A binder for the Up-regulated in Daf-2 domain-containing protein from Clonostachys faces a mixed surface. Charged side chains, exposed backbone groups and nonpolar patches lie close together, much of it on loops, and any polar group that loses its water on binding needs a new partner. All structures and outcomes here are computed predictions, and none comes from an assay.

Target sequence: MHAKYLSTLLLAVSRSATAFVTGTRAVSTVSSVAPVLEARWPWTVNKRTAQAVVENQTGKTIYGVGLVHKYSDNYVNSEDWPELAHGETSDPAVTVNYHTGDLTTGRDWWLVTWLGDDGKSVIYTDPNNGRCWIDQLEQAATKILPKIAAAIAKAQLKVPGASKLVKQITKELLKPLMNKAETCGYKQHILRDDDRNSRVTIVLKKGGEVVIKSTTGISYTVWKSKPLE

Starting binder: NEREELEQRLKGAQDFLRYAQRQLEETQQAMAEAAQTPADTRAEQSYVRNLRDNDRWYKQQIRNVRGLIRYIRQKLQ

Here is the predicted structure of the unmutated complex.
């Protein structure tokens, strides 16, 4: 049984601020200074997942719901659902990837979009990150605007194939937004270690509030439309 | 080759440091800008909390990676 290198412990006993790195190099020493442990710095990166859903509390059915999660410059995850009734939570959830640990570079960024029931707008979650505007969202929304009214009408009438059409429109909207290096236009809600294997719920509220909640935290924004009206 | 691996790790740590310093600078600039007006709504307060969390996070990341850089340099002596 190796006596723990606590020196990091012996150095730590004399300098209590010394940190241990999980996972030591070579385990066994029979040195004349055993157990002398060097100070070790934390360097861990843990790959984590969570399950993200959208809950519709707007008071009406919404169509063409898209969710995009980014973990800065590492991951992009997305899903779309052709329809969510009031009170409905999206299914299936989207699995989102993120990191935790001592040397991680990314933060978590979120966007939800859906098709405006006026048939001529796209609704989206406001990034509220200052003066950062997402030109790609505006351009993508403009390209699909002519298709929205017909797709919603077909979905409301339960026309066969309407869900597939709505999903195609939503994918067309989201496709230019999938650059994982770009987080402009996305709302930050950070996932932490205890959020792993748990649910993140983005609640769309009547009156325009958006709530992002996870096991470790809650964030708020609002939803807005393109064109702005 | 242990030395080559340490040198590669040193370069990566230095790149990480530059990235974190840039992110901290951007965060602090945004915090200064946000301080010019009250945060009156839950959304505005959430944004301010995001900025403060980022400031704390990148400061911690910079401290951690500087410690790593010192450790690697010691091993390369």
């Amino acid at each position: 049984m190796h006596a723990k290198y606590l020196s990091t412990l012996l150095l730590a006993v004399s300098r209590s601020a010394t940190a241990f790195v999980t996972g030591t190099r070579a385990v066994s020493t029979v040195s004349s200074v055993a157990p002398v442990l060097e100070a070790r710095w934390p360097w861990t990166v843990n790959k984590r997942t969570a399950q993200a859903v959208v809950e519709n509390q707007t008071g009406k059915t919404i169509y063409g719901v898209g969710l995009v999660h980014k973990y800065s410059d590492n991951y992009v995850n997305s899903e779309d659902w052709p329809e969510l009734a009031h009170g409905e939570t999206s299914d299936p959830a989207v699995t989102v990837n993120y990191h935790t640990g001592d040397l991680t570079t990314g933060r978590d960024w979120w966007l939800v979009t859906w098709l405006g029931d006026d048939g001529k707008s796209v609704i989206y979650t406001d990034p509220n990150n200052g003066r950062c505007w997402i030109d790609q969202l505006e351009q993508a929304a403009t390209k699909i605007l002519p298709k929205i009214a017909a797709a919603i009408a077909k979905a409301q009438l339960k026309v066969p194939g309407a869900s597939k059409l709505v999903k195609q429109i939503t994918k067309e909207l989201l496709k230019p937004l999938m650059n994982k290096a770009e987080t402009c236009g996305y709302k930050q809600h950070i996932l932490r270690d205890d959020d792993r294997n748990s649910r993140v719920t983005i609640v769309l509220k009547k009156g325009g509030e958006v709530v992002i909640k996870s096991t470790t935290g809650i964030s708020y924004t609002v939803w807005k439309s393109k064109p702005l009206e | 080759n242990e030395r080559e691996e340490l040198e590669q790790r040193l370069k990566g740590a230095q790149d990480f440091l530059r990235y974190a310093q840039r992110q901290l600078e951007e965060t602090q600039q945004a915090m200064a800008e946000a301080a010019q007006t009250p945060a009156d709504t839950r959304a505005e307060q959430s944004y301010v909390r995001n900025l403060r969390d980022n400031d704390r996070w990148y400061k911690q990341q910079i401290r951690n990676v500087r410690g790593l850089i010192r450790y690697i340099r010691q091993k390369l002596q």

The binder has two helices, and the second makes most of the contacts. Each trial edits the parent, meaning the best design so far.

Trial 1 combines F16->I, N54->S and K75->R, and predicted affinity decreases as a result. In the first helix, binder F16 lies against target L103, T104 and T105, whereas the smaller isoleucine only grazes T105. In the second, serine keeps the hydrogen bonds of N54 to target R107 and Q188, and R75 brushes target L37. Lost aromatic packing is a plausible cause, though it is not tested alone.

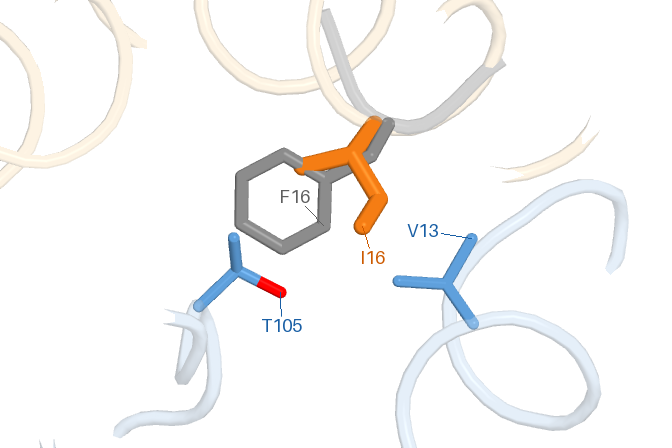
F16->I near target V13 and T105, with the old side chain gray, the new one orange and target residues blue. The close-ups each come from a single predicted structure, whose polar contacts are dashed; the description keeps to bonds found in a majority of the models.

Trial 2 makes E33->D, and the variant's affinity is estimated to be close to the parent's. The shorter acid gives up a salt bridge from the first helix to target R131, which suggests that this ion pair contributes little. The parent stays.

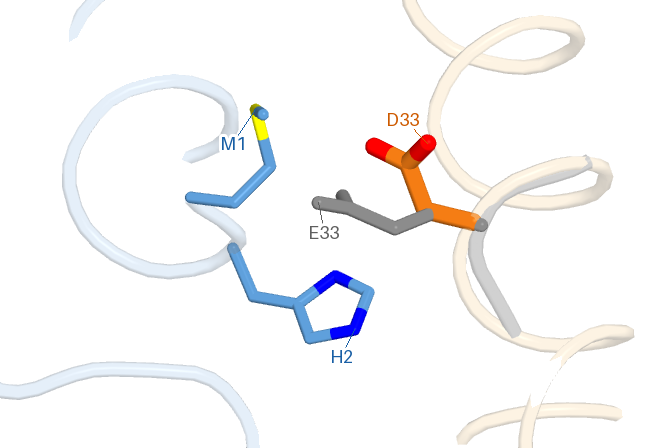
E33->D, with target M1 and H2.

With Y47->R, D53->E and N54->D in trial 3, predicted binding deteriorates. Binder position 47 keeps touching target N128 but leaves N129. D53 pairs with target R107 and R192, while the longer glutamate holds only R192, and D54 takes over R107. The binder shifts, and its Y58, Q61 and N64 lose hydrogen bonds to the target loop backbone at T105 and D102. Those losses may outweigh the new ion pair.

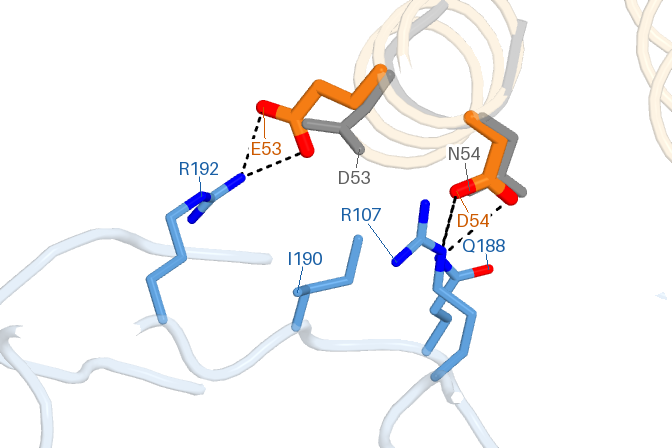
D53->E and N54->D, with target R107, Q188, I190 and R192.

Predicted affinity holds after R42->K in trial 4. Lysine still pairs with target E209 and rests on Y220, giving up arginine's hydrogen bond to that tyrosine but also its closeness to the like-charged target K205. Either base seems adequate, and the parent keeps arginine.

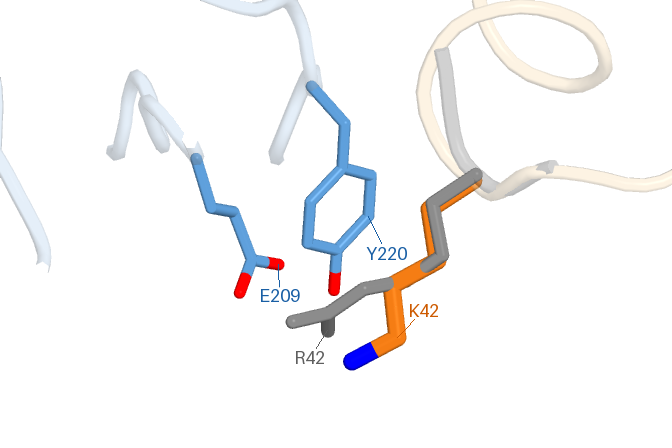
R42->K, with target E209 and Y220.

The trial 5 variant, carrying F16->Q, S46->W and N54->E, is estimated to bind far more weakly than the parent. No reliable pose emerges, so only the old contacts offer clues. The edits remove the ring from the target's L103–T105 loop, put a bulky indole where binder S46 hydrogen-bonds to target K187 and the Y220 backbone, and replace the amide at 54. Any of these could be responsible.

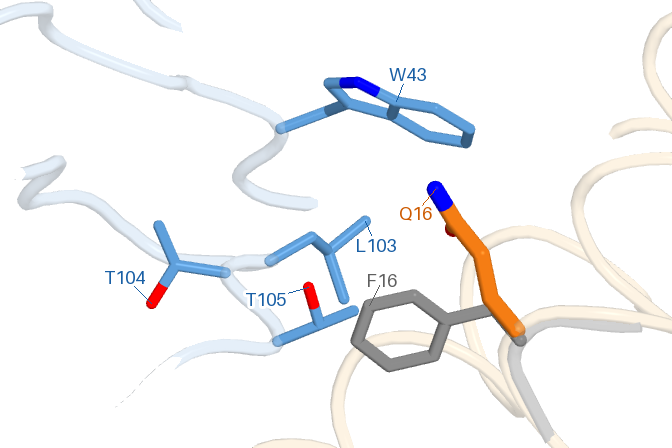
F16->Q overlaid on the parent's pose, with target W43, L103, T104 and T105.

For F16->L, N54->L and Q61->G in trial 6, predicted binding also falls sharply, again without a trustworthy pose. Leucine cannot make the hydrogen bonds of binder N54. Glycine removes the side chain with which Q61 reaches the backbone of target D102 and T104, and it tends to destabilize helices. The effects cannot be separated.

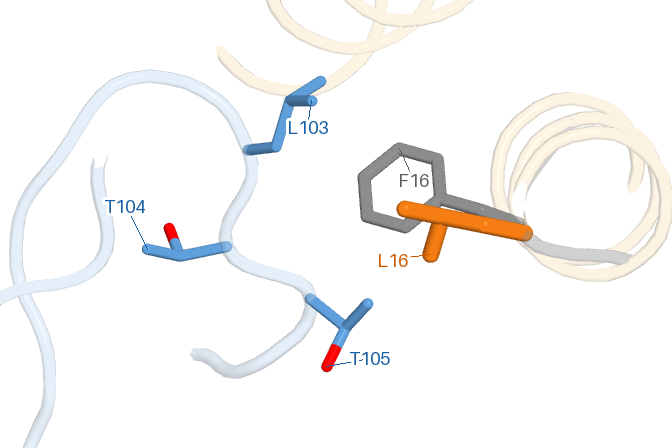
F16->L overlaid on the parent's pose, with target L103, T104 and T105.

As a result of N54->R alone in trial 7, predicted affinity drops steeply, and the placement of the binder is uncertain. A compact, neutral partner for target R107 and Q188 becomes a long cation, so crowding and repulsion from R107 are likely explanations. One edit at this position is enough to upset the modelled complex.

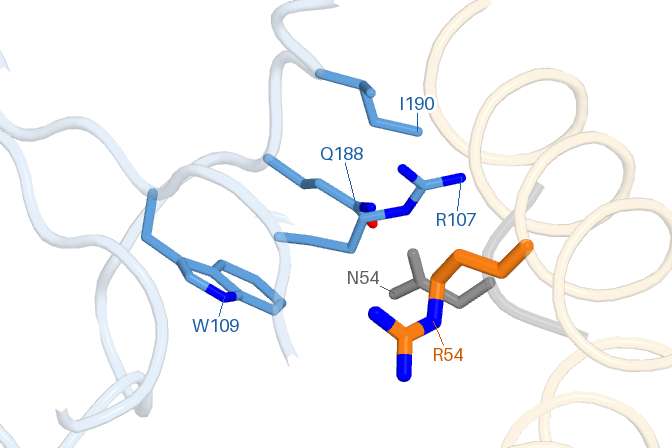
N54->R, with target R107, W109, Q188 and I190.

The R49->L variant of trial 8 has an estimated affinity near the parent's. Binder R49 only skims target I218 and Y220, and leucine makes no lasting contact. The position appears peripheral, and the edit is not kept.

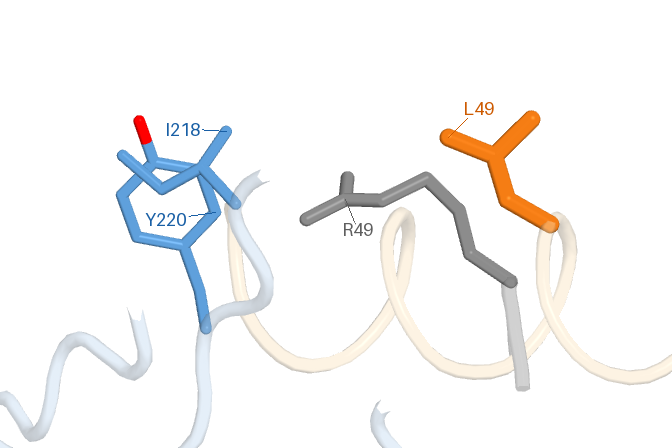
R49->L, with target I218 and Y220.

With R70->M in trial 9, predicted binding is essentially unchanged. Neither side chain, late in the second helix, steadily touches the target. Neighboring binder Y71 gains a contact with target F20, to no evident benefit.

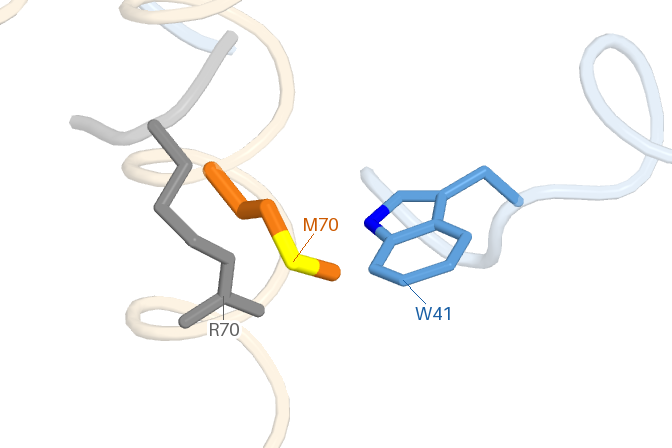
R70->M, with target W41.

After Y71->Q in trial 10, predicted affinity again holds. The tyrosine rests on target W41, while glutamine makes only glancing contact with W41 and P42. This ring seems dispensable in the present pose, and the starting design remains the parent.

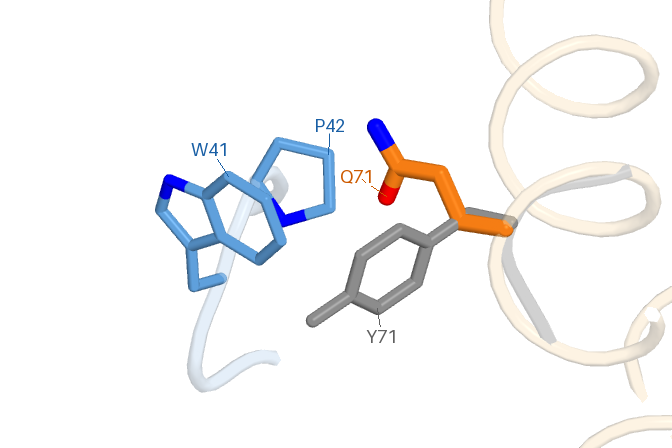
Y71->Q, with target W41 and P42.

Trial 11 makes W57->H, and the variant's affinity is estimated to be higher than the parent's. Tryptophan, midway along the second helix, simply lies against target T104 and R107. Histidine still contacts R107 and adds hydrogen bonds to it and to the T104 backbone, while binder Q61 settles against target L103 and T104. A smaller ring that can donate and accept hydrogen bonds apparently suits this polar loop. The variant becomes the parent.

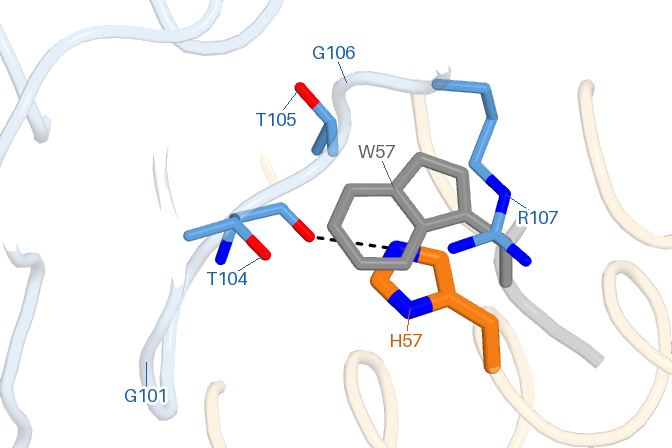
W57->H, with target G101, T104, T105, G106 and R107.

With Y19->H in trial 12, predicted binding stays level with the new parent's. Both rings reach from the first helix to target T105, so the same substitution by histidine brings no new hydrogen bond here. The parent keeps tyrosine.

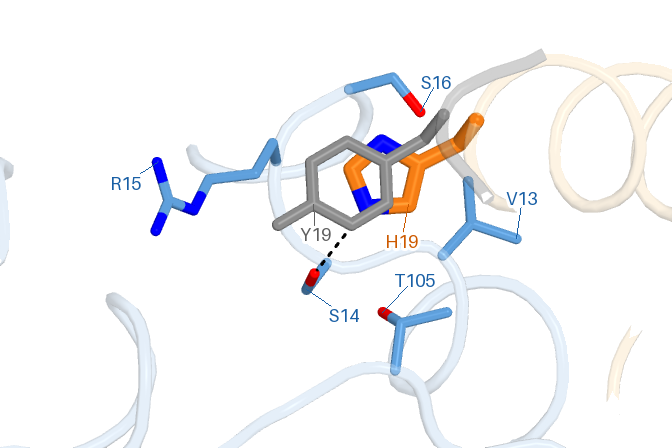
Y19->H, with target V13, S14, R15, S16 and T105.

As a result of E5->Q, N54->L and L68->E in trial 13, predicted affinity decreases greatly. Binder position 5 has no stable contact in either form. Leucine at 54 touches target R107 and Q188 but cannot satisfy their polar groups. Binder L68 lies against target F20 and W43, whereas glutamate leaves both and only brushes W41. Putting a hydrocarbon at a polar site and a charge at an aromatic one could each be costly.

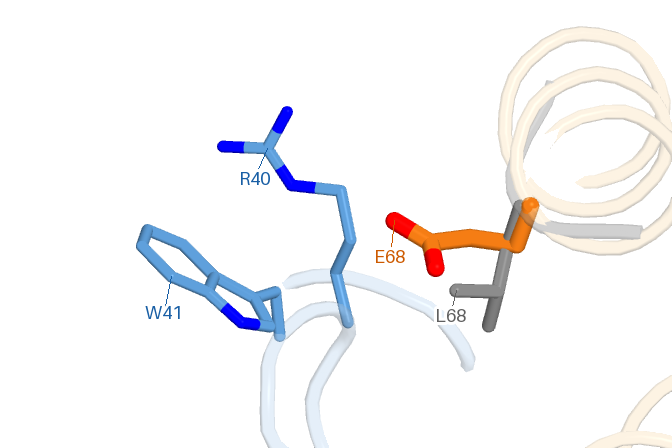
L68->E, with target R40 and W41.

The S46->D variant of trial 14 is estimated to bind about as well as the parent. Aspartate turns the hydrogen bond to target K187 into a salt bridge and keeps the bond to the Y220 backbone. Binder N50 meanwhile trades the target Q188 backbone for K187. The exchanges may cancel, and serine stays.

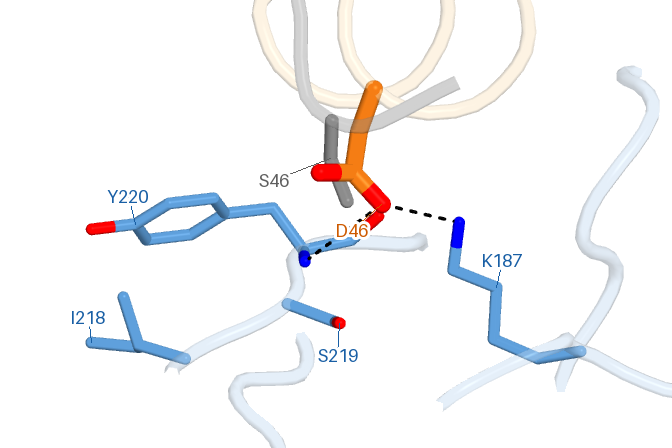
S46->D, with target K187, I218, S219 and Y220.

With R9->L in trial 15, predicted binding improves. Early in the first helix, arginine leans on target F20, whereas leucine meets target A12 and V13, and binder N64 gains packing against target D102. A nonpolar side chain may be easier to bury here, though the pose also shifts. The edit joins W57->H in the parent.

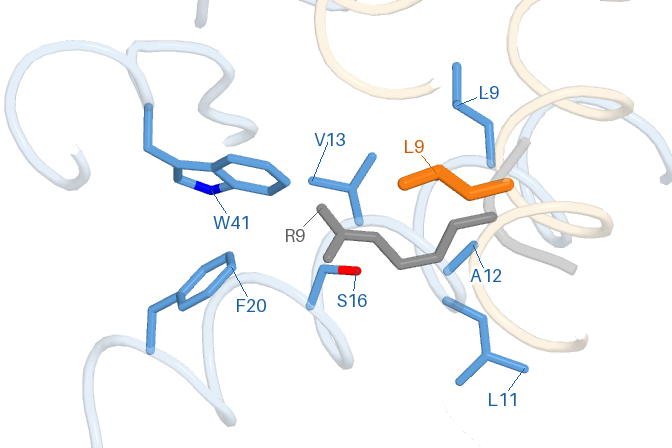
R9->L, with target L9, L11, A12, V13, S16, F20 and W41.

Trial 16 combines N50->D, Q61->K and L68->Y, and predicted affinity increases. Binder D50 gives up a hydrogen bond to the target Q188 backbone for a salt bridge with K187. Binder K61 hydrogen-bonds to target T104 and the G101 backbone, leaving D102. Where leucine touched target W41 and W43, tyrosine fits among L37, A39, R40, W43 and L103 and hydrogen-bonds to the E38 and R40 backbone. In the shifted pose, binder E5 pairs with target R40, and binder L9 moves onto E38 and R40. All three edits are kept, and none can be credited individually.

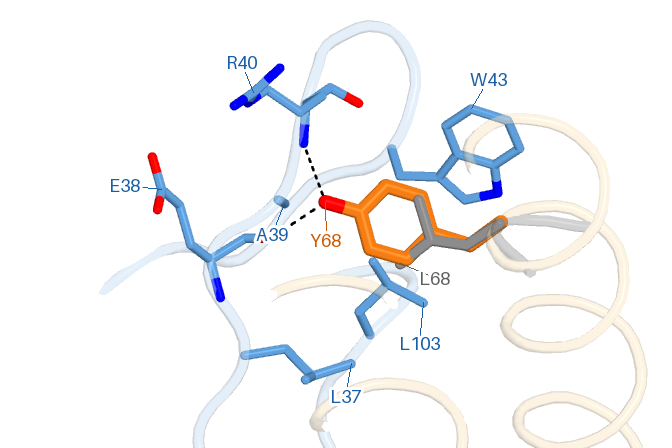
L68->Y, with target L37, E38, A39, R40, W43 and L103.

This variant is the best overall. It carries R9->L, N50->D, W57->H, Q61->K and L68->Y, has a confidently modelled interface, and is predicted to bind far better than the starting design.

Final binder: NEREELEQLLKGAQDFLRYAQRQLEETQQAMAEAAQTPADTRAEQSYVRDLRDNDRHYKQKIRNVRGYIRYIRQKLQ

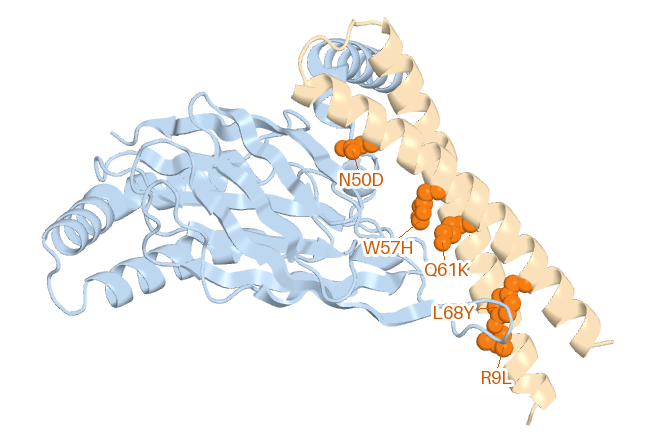
The final complex, with the target pale blue, the binder pale orange and the side chains that differ from the start as orange spheres.

The predictions favor a polar center on the binder's second helix: asparagine at 54 for target R107 and Q188, and histidine at 57 for R107 and the adjacent loop backbone. Around these, the best design places aspartates at 50 and 53 against target K187, R107 and R192, and lysine at 61 against G101 and T104, although these choices are never tested singly. Position 46 accepts serine or aspartate, and 42 accepts either base opposite target E209.

Beside the polar center, the models favor leucine at binder position 9 and, on evidence from combined edits, aromatic rings at 16 and 68 against the target loops bearing L37, W43 and L103. The single edits tried at 19, 33, 49, 70 and 71 make little difference. The clearest thing to avoid is arginine at 54, and every other replacement there also belongs to a variant with weaker predicted binding. Smaller side chains at 16, tryptophan at 46, glycine at 61 and an acid at 68 are suspect on the same shared evidence.